# Editing an antibody Fv against a tegu pyrin domain

A tryptophan on one of the target's helices is the landmark of this site, a broad aromatic side chain among leucines and a valine. The target is a pyrin domain-containing protein from the tegu *Salvator merianae*, possibly just one domain of it. Every structure and binding outcome here is computed, not measured.

Target: MKAPATWLRLCVSMAPLEEKELEKFTRRLRDLPVQQGSERIPGAQLQRATAGETSGLLLCYYGEDYAVQVAEGTLRAAGCALQADWLRQTNSGLQKLGQ

Starting Fv: VH: EVQLVESGPSLVKPSQTLSLTCSVTGDSSIRDVWNWIRKFPGNKLEFMGYILYRGDTYYKPSLKSRISITRDTSKNQYFLQLNSVTAEDTATYYCARIGFSPRSDFQAMDYWGQGTSVTVSS VL: DIQMTQTTSSLSASLGDGITISCRASQDVSKYLNWYQQKPDGTVKLLIYYAKRLHSGVPSRFSGSGSGTDYSLTISNLEQEDIATYFCQQSRDPPFTFGGGTKLEIK

Co-folded model of the target and the binder:
Amino acid sequence: MKAPATWLRLCVSMAPLEEKELEKFTRRLRDLPVQQGSERIPGAQLQRATAGETSGLLLCYYGEDYAVQVAEGTLRAAGCALQADWLRQTNSGLQKLGQ
Amino acid sequence: EVQLVESGPSLVKPSQTLSLTCSVTGDSSIRDVWNWIRKFPGNKLEFMGYILYRGDTYYKPSLKSRISITRDTSKNQYFLQLNSVTAEDTATYYCARIGFSPRSDFQAMDYWGQGTSVTVSS
Amino acid sequence: DIQMTQTTSSLSASLGDGITISCRASQDVSKYLNWYQQKPDGTVKLLIYYAKRLHSGVPSRFSGSGSGTDYSLTISNLEQEDIATYFCQQSRDPPFTFGGGTKLEIK
């Protein structure tokens, strides 16, 4: 598994999502514009994906840094602002603590 | 603060299923990660697997065919099943928490249970 | 699986001394390296996380260092209560593997 520490962080950020919210997240993820040079995750792979599977796909297709940005933006687009804020804080806090 | 207590049988016969319970009290979070670890005679520690609040699991590959980790969130309990045990499964079994927060996402096991000793013998 | 190696399986030292325990990973763990203390009664406690960060309540005579594949735990001013086995663990990639442990005795 690519970047498993980031995978776990992504999974944990989605832990408060109910099934309906996760479905909304994956729908928004399919529609979100992607950075130039990145492939879009095929919608078939996102269908009925768990938080763990979705987090793995984010890392596989977008790499560690972009996957986190995409996840934060998609959480906000799905109306999950608290989870998006939490994810943003862990990324910023880790960078600060790393110095 | 959380407290973890492992419970289950201390003796299991070969080929049977070992079943253990981790009972959690205190201020647990839906972001916590619940791990099972065992210590063999000779003091070697082995990470076995974990479960997330939502039920996602990870199993050490060498155990994947025999291990199952489940939970009952209403009782705040986490369960280990290890099938087809042999004498090589004799160990002290621990559950441990990884507490995830914005300032500490380094995946360290900050709370451990006291451990429960299991002997696999005829 | 990332293999964790503690080449010293046991150490004997005097009260008041300092010791250092080494830990090597088979590949880069990017400071996702933790240290645990297991007392003779079997209790396990976290000492150090993320290579050098002291867990709450742990005396400052414990310190960690290292990066990449090479890490160390240093205990200064050894006290009787430090009789224990010390394990490193990588937490970058599951399975979260442990070193073989270093048993510390006070002579």

Numbering runs sequentially along each chain. Binder residues are marked VH or VL. Each round edits the parent sequence, the best design so far.

## Round 1: VH R31→W/VL Y50→F/VL R53→G

What's the verdict on these edits? Unfavorable: weaker predicted binding. In the parent sequence, VH R31 in CDR-H1 lies against target V12, P16 and W86. In CDR-L2, VL R53 meets target L97 and VL Y50 grazes G98. The variant cannot be placed reliably, so losing the long arginine side chains is only a possible explanation.

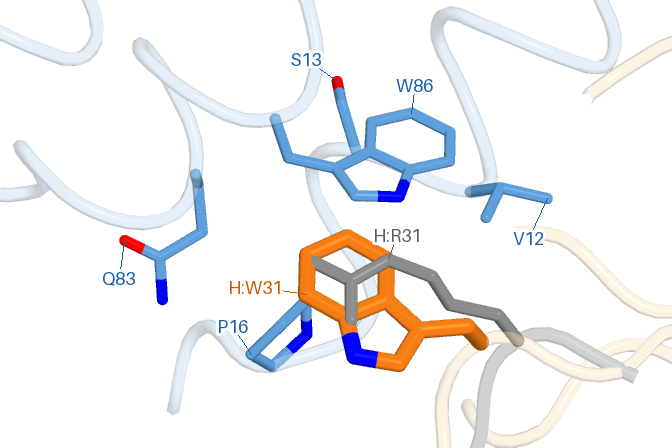
VH R31→W near target V12, P16 and W86, with the old side chain gray, the new one orange and target residues blue. Each close-up shows one of several predicted models, with close polar atoms joined by dashes; the text counts only contacts that most of the models share.

## Round 2: VH R31→N/VH V33→L/VH R103→N

Should this combination be avoided? Yes, predicted binding drops, and no dependable pose emerges. Asparagine may be too short to cover what VH R31 covers, while leucine may crowd target L8, where VH V33 rests. VH R103, in CDR-H3, has no lasting contact to lose.

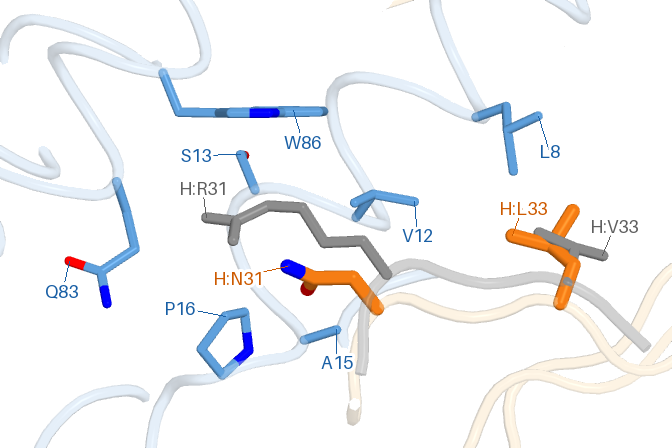
VH R31→N/VH V33→L beside target L8, V12, P16 and W86.

## Round 3: VH D56→T/VH R103→S/VH Q107→Y

Might these edits make a weaker binder? Yes, a weaker one is predicted, with an uncertain pose. VH D56 in CDR-H2 only brushes target T50 and G52, VH Q107 skims A5 and L8, and VH R103 makes no regular contact. Such light contacts do not explain the loss.

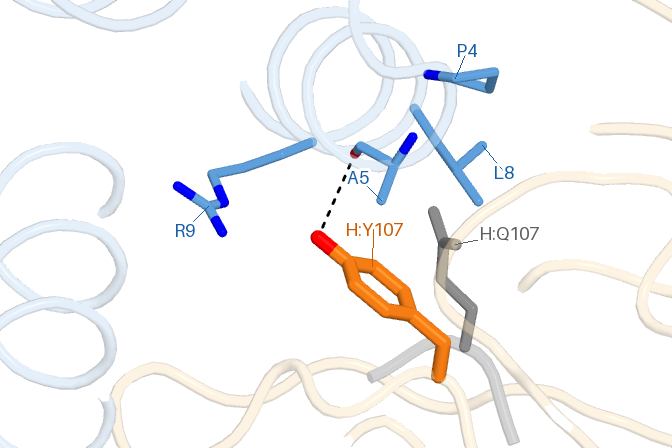
VH Q107→Y near target A5, L8 and R9.

## Round 4: VH P102→T/VH R103→Y

Is the predicted effect enhancing, neutral or detrimental? Detrimental. VH P102 sits against target W86 and Q89, and proline both suits an aromatic face and stiffens a loop. Threonine may give up those advantages, but the variant has no trustworthy pose and the neighboring tyrosine could also be responsible.

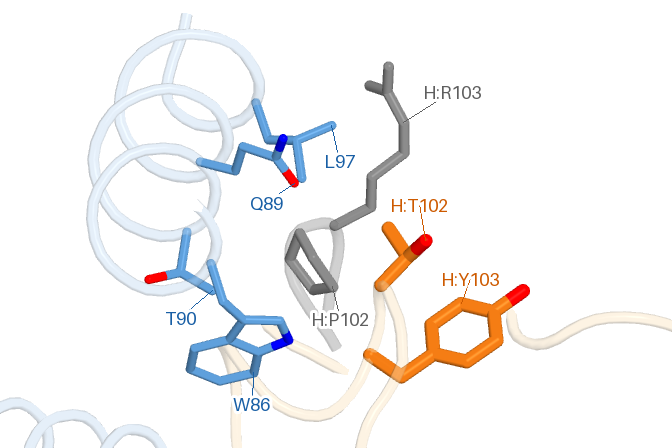
VH P102→T/VH R103→Y laid onto the earlier pose, near target W86, Q89 and T90.

## Round 5: VH Y50→N/VH F100→Y

How does the verdict fall here? Unfavorable: binding is predicted to weaken, and the placement is unresolved. VH Y50 in CDR-H2 covers target W7 and L8, and VH F100 in CDR-H3 nestles among L8, V12 and W86. Removing one ring and adding a hydroxyl to the other plausibly suits this nonpolar surface poorly.

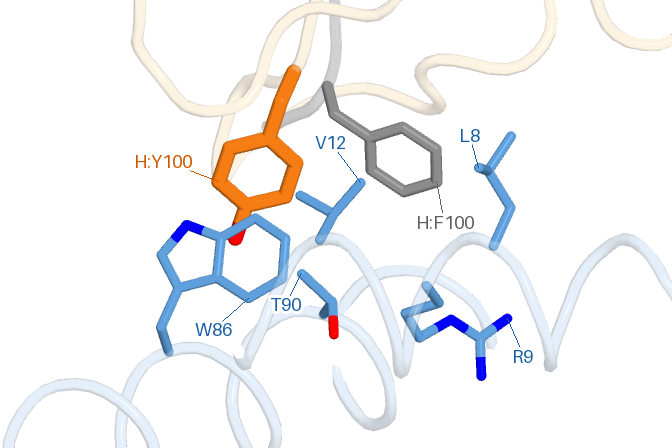
VH F100→Y laid onto the earlier pose, among target L8, V12 and W86.

## Round 6: VH I30→V/VH Y50→P/VH F106→I

Is this set one to avoid? Yes, modelled binding falls, with no clear pose. All three side chains shrink: VH I30 beside target P16, VH Y50 over W7 and L8, and VH F106 at the edge of L94. Losing the VH Y50 ring is a suspect shared with round 5.

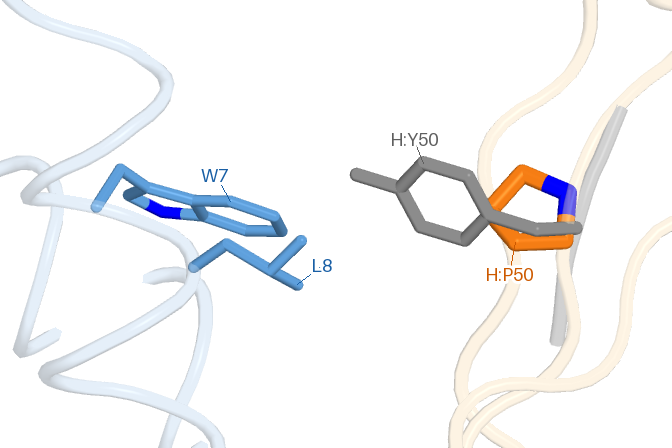
VH Y50→P laid onto the earlier pose, beside target W7 and L8.

## Round 7: VH D105→Q/VH F106→M

Could you tell me whether this pair weakens the binder? Yes, it is expected to. In the parent sequence, VH D105 leans on target L94 and VH F106 just reaches it. Both replacements are more flexible, but without a credible pose the cause stays open.

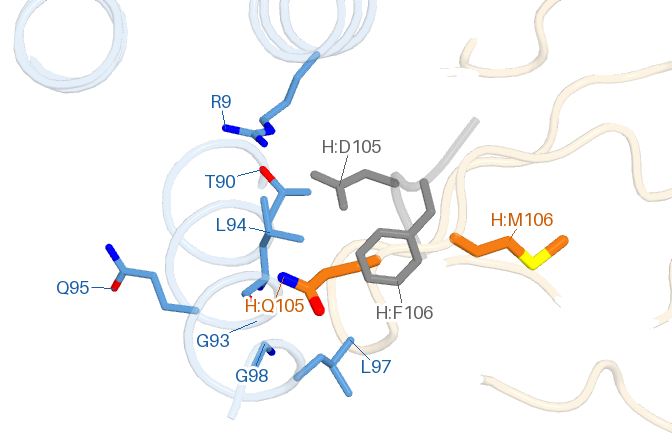
VH D105→Q/VH F106→M laid onto the earlier pose, near target R9, T90 and L94.

## Round 8: VH I30→R/VH Y58→F/VL F96→H

How should the predicted effect be classed? Enhancing, and all three edits carry forward. The contact at VH 30 moves from target P16 to A15. VH F58 in CDR-H2 settles against target M1 and P4, where tyrosine had no lasting contact. VL H96 gives up phenylalanine's faint touch on target L8.

Elsewhere, VH R54 gains a hydrogen bond to the target M14 backbone, and VH D56 bonds to T50 and the G52 backbone. A better seated CDR-H2 may explain the gain, though no edit is isolated.

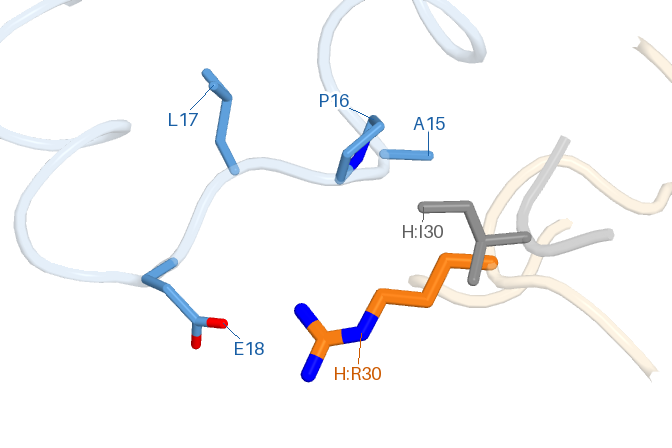
VH I30→R near target A15, P16 and E18.

## Round 9: VH D105→E/VL K52→A/VL P94→L

What's the binding verdict on this trio? Very unfavorable: much weaker predicted binding, with no reliable pose. In the current parent sequence, VH D105 touches target T90 and forms a salt bridge with R9. VL P94 in CDR-L3 lies against target P4 and A5, while VL K52 makes no regular contact. The longer glutamate or bulkier leucine may not fit.

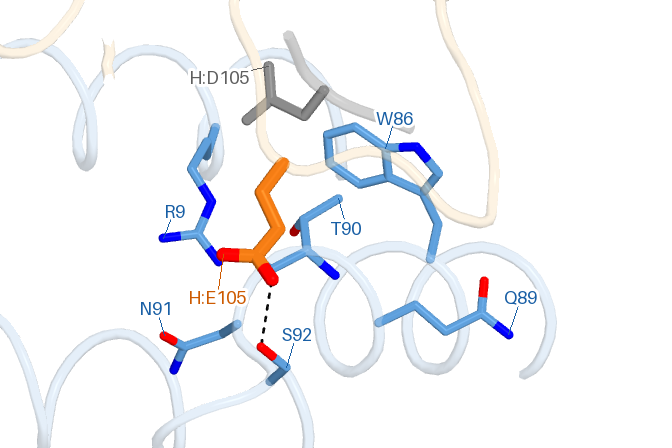
VH D105→E near target R9, W86 and T90.

## Round 10: VH D105→N/VL P94→S

Should these edits be avoided? No, they greatly boost predicted binding, and both enter the parent sequence. The pose shifts. VH N105 loses aspartate's contacts, including the salt bridge to target R9. VL S94 trades target P4 and A5 for A3, making a backbone-to-backbone hydrogen bond.

VH Y50 gains target W7 and VH F58 gains K2 and A3, while VH R54 loses its M14 bond and VH D56 leaves W7. Unlike proline, serine has a backbone NH to offer. So does the leucine of round 9, so small size or the accompanying edits probably matter too.

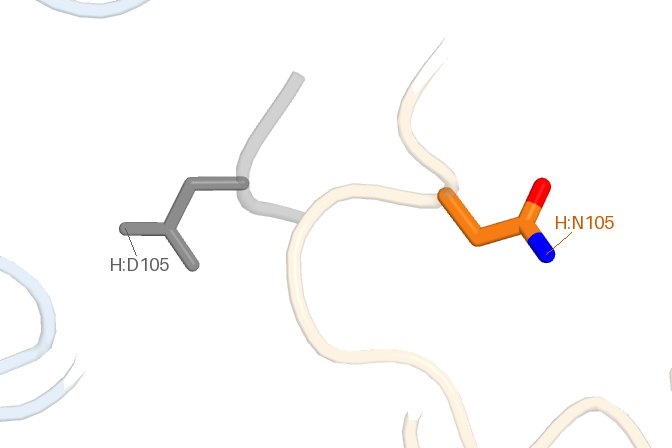
VH D105→N, with the old binder laid onto the new pose and no target residue close enough to draw.

## Round 11: VH R30→I/VH Q107→E

I wonder, does this pair make a weaker binder? Not weaker, just about equivalent in the prediction, so the parent sequence stays. VH R30 touches target A15, bonds to the P16 backbone and pairs with E18, whereas isoleucine only rests on P16.

VH E107 still touches target A5, but exchanges glutamine's A5 backbone bond and L8 contact for a salt bridge with R9. VL Y32 also bonds to R9, and VH F106 and VL Y50 reach L94. Gains and losses appear to cancel.

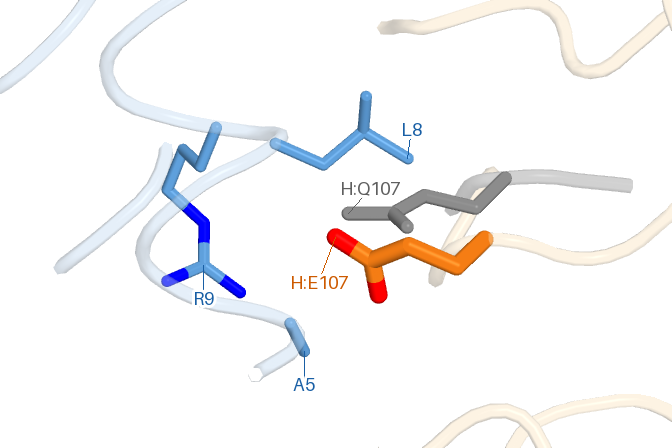
VH Q107→E beside target A5, L8 and R9.

## Round 12: VH Y53→F/VL Y32→W

Enhancing, neutral or detrimental for predicted affinity? Strongly detrimental, leaving the pose in doubt. VH Y53 hardly reaches target A15, while VL Y32 in CDR-L1 sits against A5. Tryptophan may be too large there, though the lost VH hydroxyl could also matter.

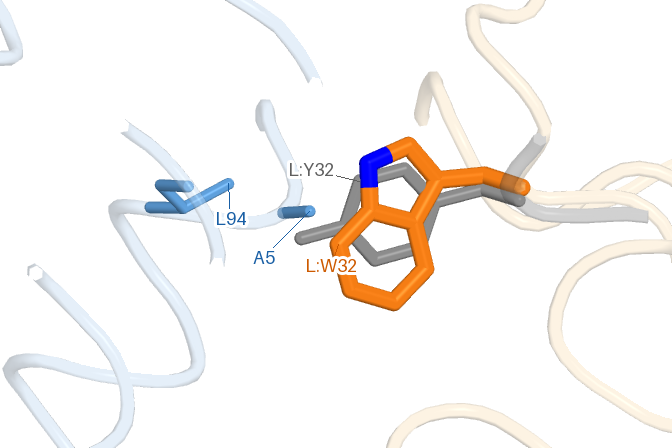
VL Y32→W laid onto the earlier pose, near target A5 and L94.

## Round 13: VH R31→T/VH F58→Y/VH F100→G

What verdict do these edits earn? Unfavorable: weaker modelled binding. VH T31 keeps target V12 and P16 but loses W86, and VH G100 abandons L8, V12 and W86. VH Y58 retains target A3 and bonds to the M1 backbone, but no longer lies against M1 and K2. VH F106 gains target L94, which apparently cannot offset uncovering the hydrophobic center.

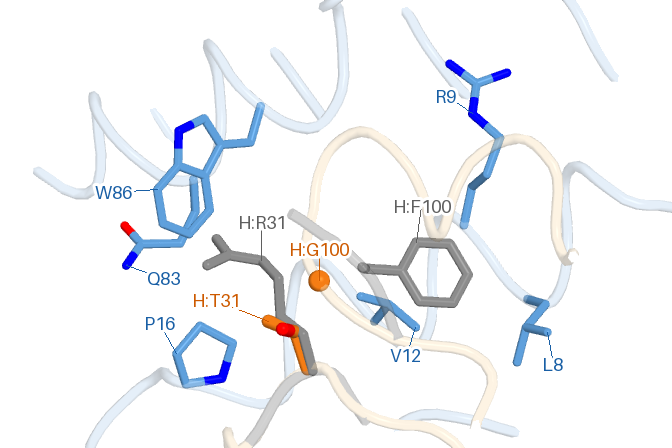
VH R31→T/VH F100→G near target L8, V12, P16 and W86.

## Round 14: VH S104→D/VL Y50→A

Is this pair best avoided? No, it improves predicted binding, and both edits are kept. Neither serine nor aspartate at VH 104 holds a target contact. VL A50 just grazes target L97, where tyrosine had no stable contact. The gains lie elsewhere: VH P102 reaches target Q89, and VH F106 settles on L94 and L97. Removing the VL ring may make room for CDR-H3, or aspartate may influence the loop's shape.

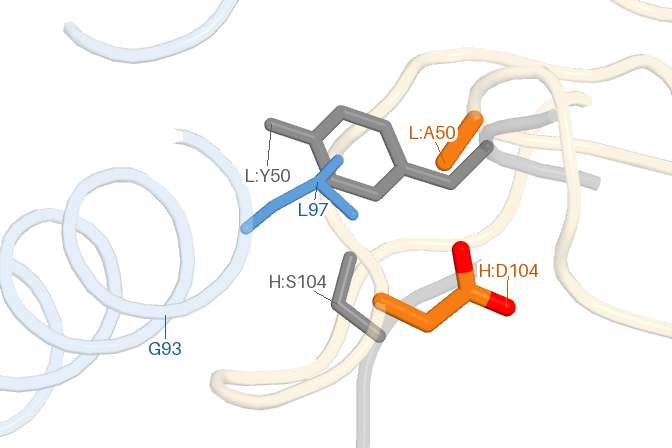
VL Y50→A/VH S104→D near target G93 and L97.

## Round 15: VH R31→E/VH Y53→V/VH F106→L

Might you tell me if these edits weaken binding? Yes, the predicted drop is large, and no convincing pose remains. Glutamate reverses the charge of VH R31, which spans target V12, P16 and W86. Leucine removes the VH F106 ring from target L94 and L97, and valine replaces VH Y53 at the fringe of A15. Any of these could contribute.

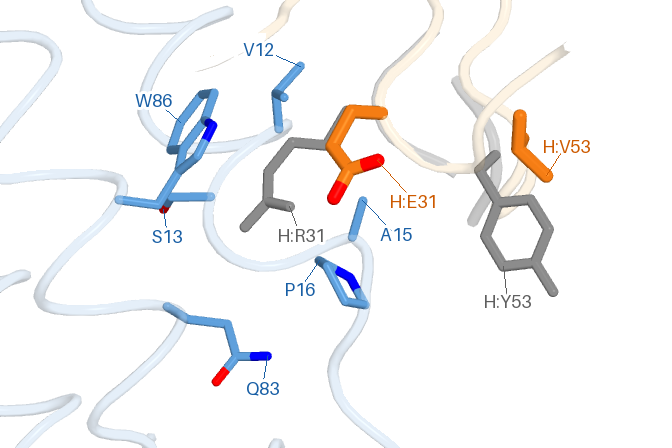
VH R31→E/VH Y53→V laid onto the earlier pose, near target V12, A15, P16 and W86.

## Round 16: VH R31→P/VH F58→L

Which class fits the predicted effect? Detrimental. VH P31 keeps target V12 but loses P16 and W86. VH L58 only skims target M1, A3 and W7, where phenylalanine covers M1, K2 and A3. VH R54 gains a bond to the target A15 backbone, but VH P102 leaves W86 and Q89, and VH N105 leaves T90. The smaller side chains seem to loosen the wider interface.

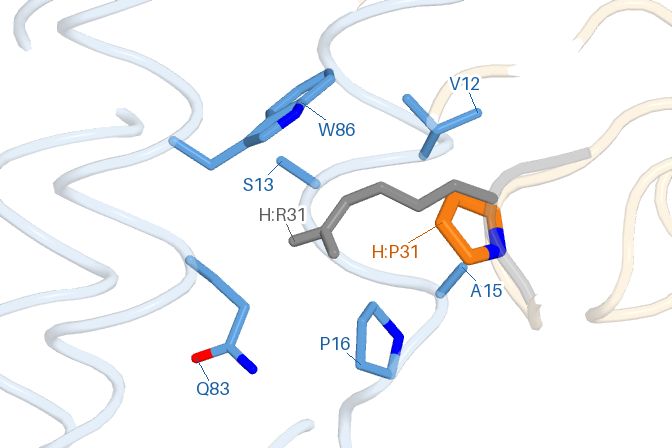
VH R31→P near target V12, P16 and W86.

## The resulting design

The best design comes from round 14 and carries VH I30→R/Y58→F/S104→D/D105→N and VL Y50→A/P94→S/F96→H. It is predicted to bind far better than the start, with a confidently modelled interface.

Final Fv: VH: EVQLVESGPSLVKPSQTLSLTCSVTGDSSRRDVWNWIRKFPGNKLEFMGYILYRGDTFYKPSLKSRISITRDTSKNQYFLQLNSVTAEDTATYYCARIGFSPRDNFQAMDYWGQGTSVTVSS VL: DIQMTQTTSSLSASLGDGITISCRASQDVSKYLNWYQQKPDGTVKLLIYAAKRLHSGVPSRFSGSGSGTDYSLTISNLEQEDIATYFCQQSRDSPHTFGGGTKLEIK

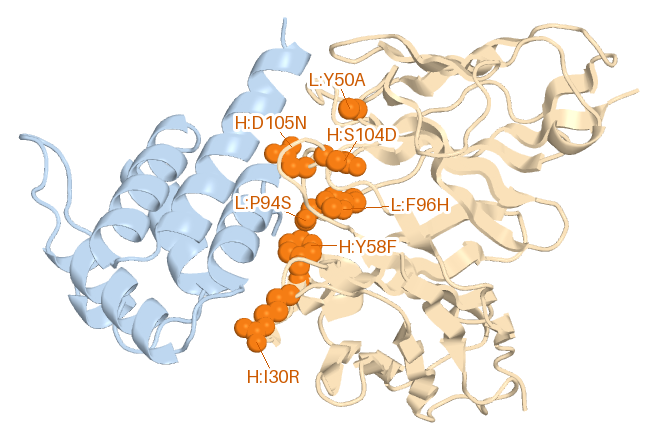
The final complex, with the target pale blue, the binder pale orange and side chains that differ from the start as orange spheres.

## What this target wants

The predictions favor nonpolar cover over target W7, L8, V12 and W86: aromatic rings at VH Y50 and F100, aliphatic VH V33 and L52, rigid VH P102 and the long reach of VH R31. At the flanks, they favor VH F58 against the target's N-terminus and VH F106 on L94 and L97, alongside a small VL A50.

Polar contacts complete the modelled fit. VH R54 pairs with target E19, VH D56 bonds to T50 and G52, and VH Q107 bonds to the A5 backbone. VL R92 and D93 pair with target E64 and K2, and the backbone of small VL S94 bonds to A3. A salt bridge to target R9 appears dispensable, with neutral asparagine preferred at VH 105.

The predictions discourage replacing VH R31, stripping the interface rings, lengthening VH 105, or adding bulk at VL 32 and 94. Because every round combines edits, these preferences remain inferences about each position.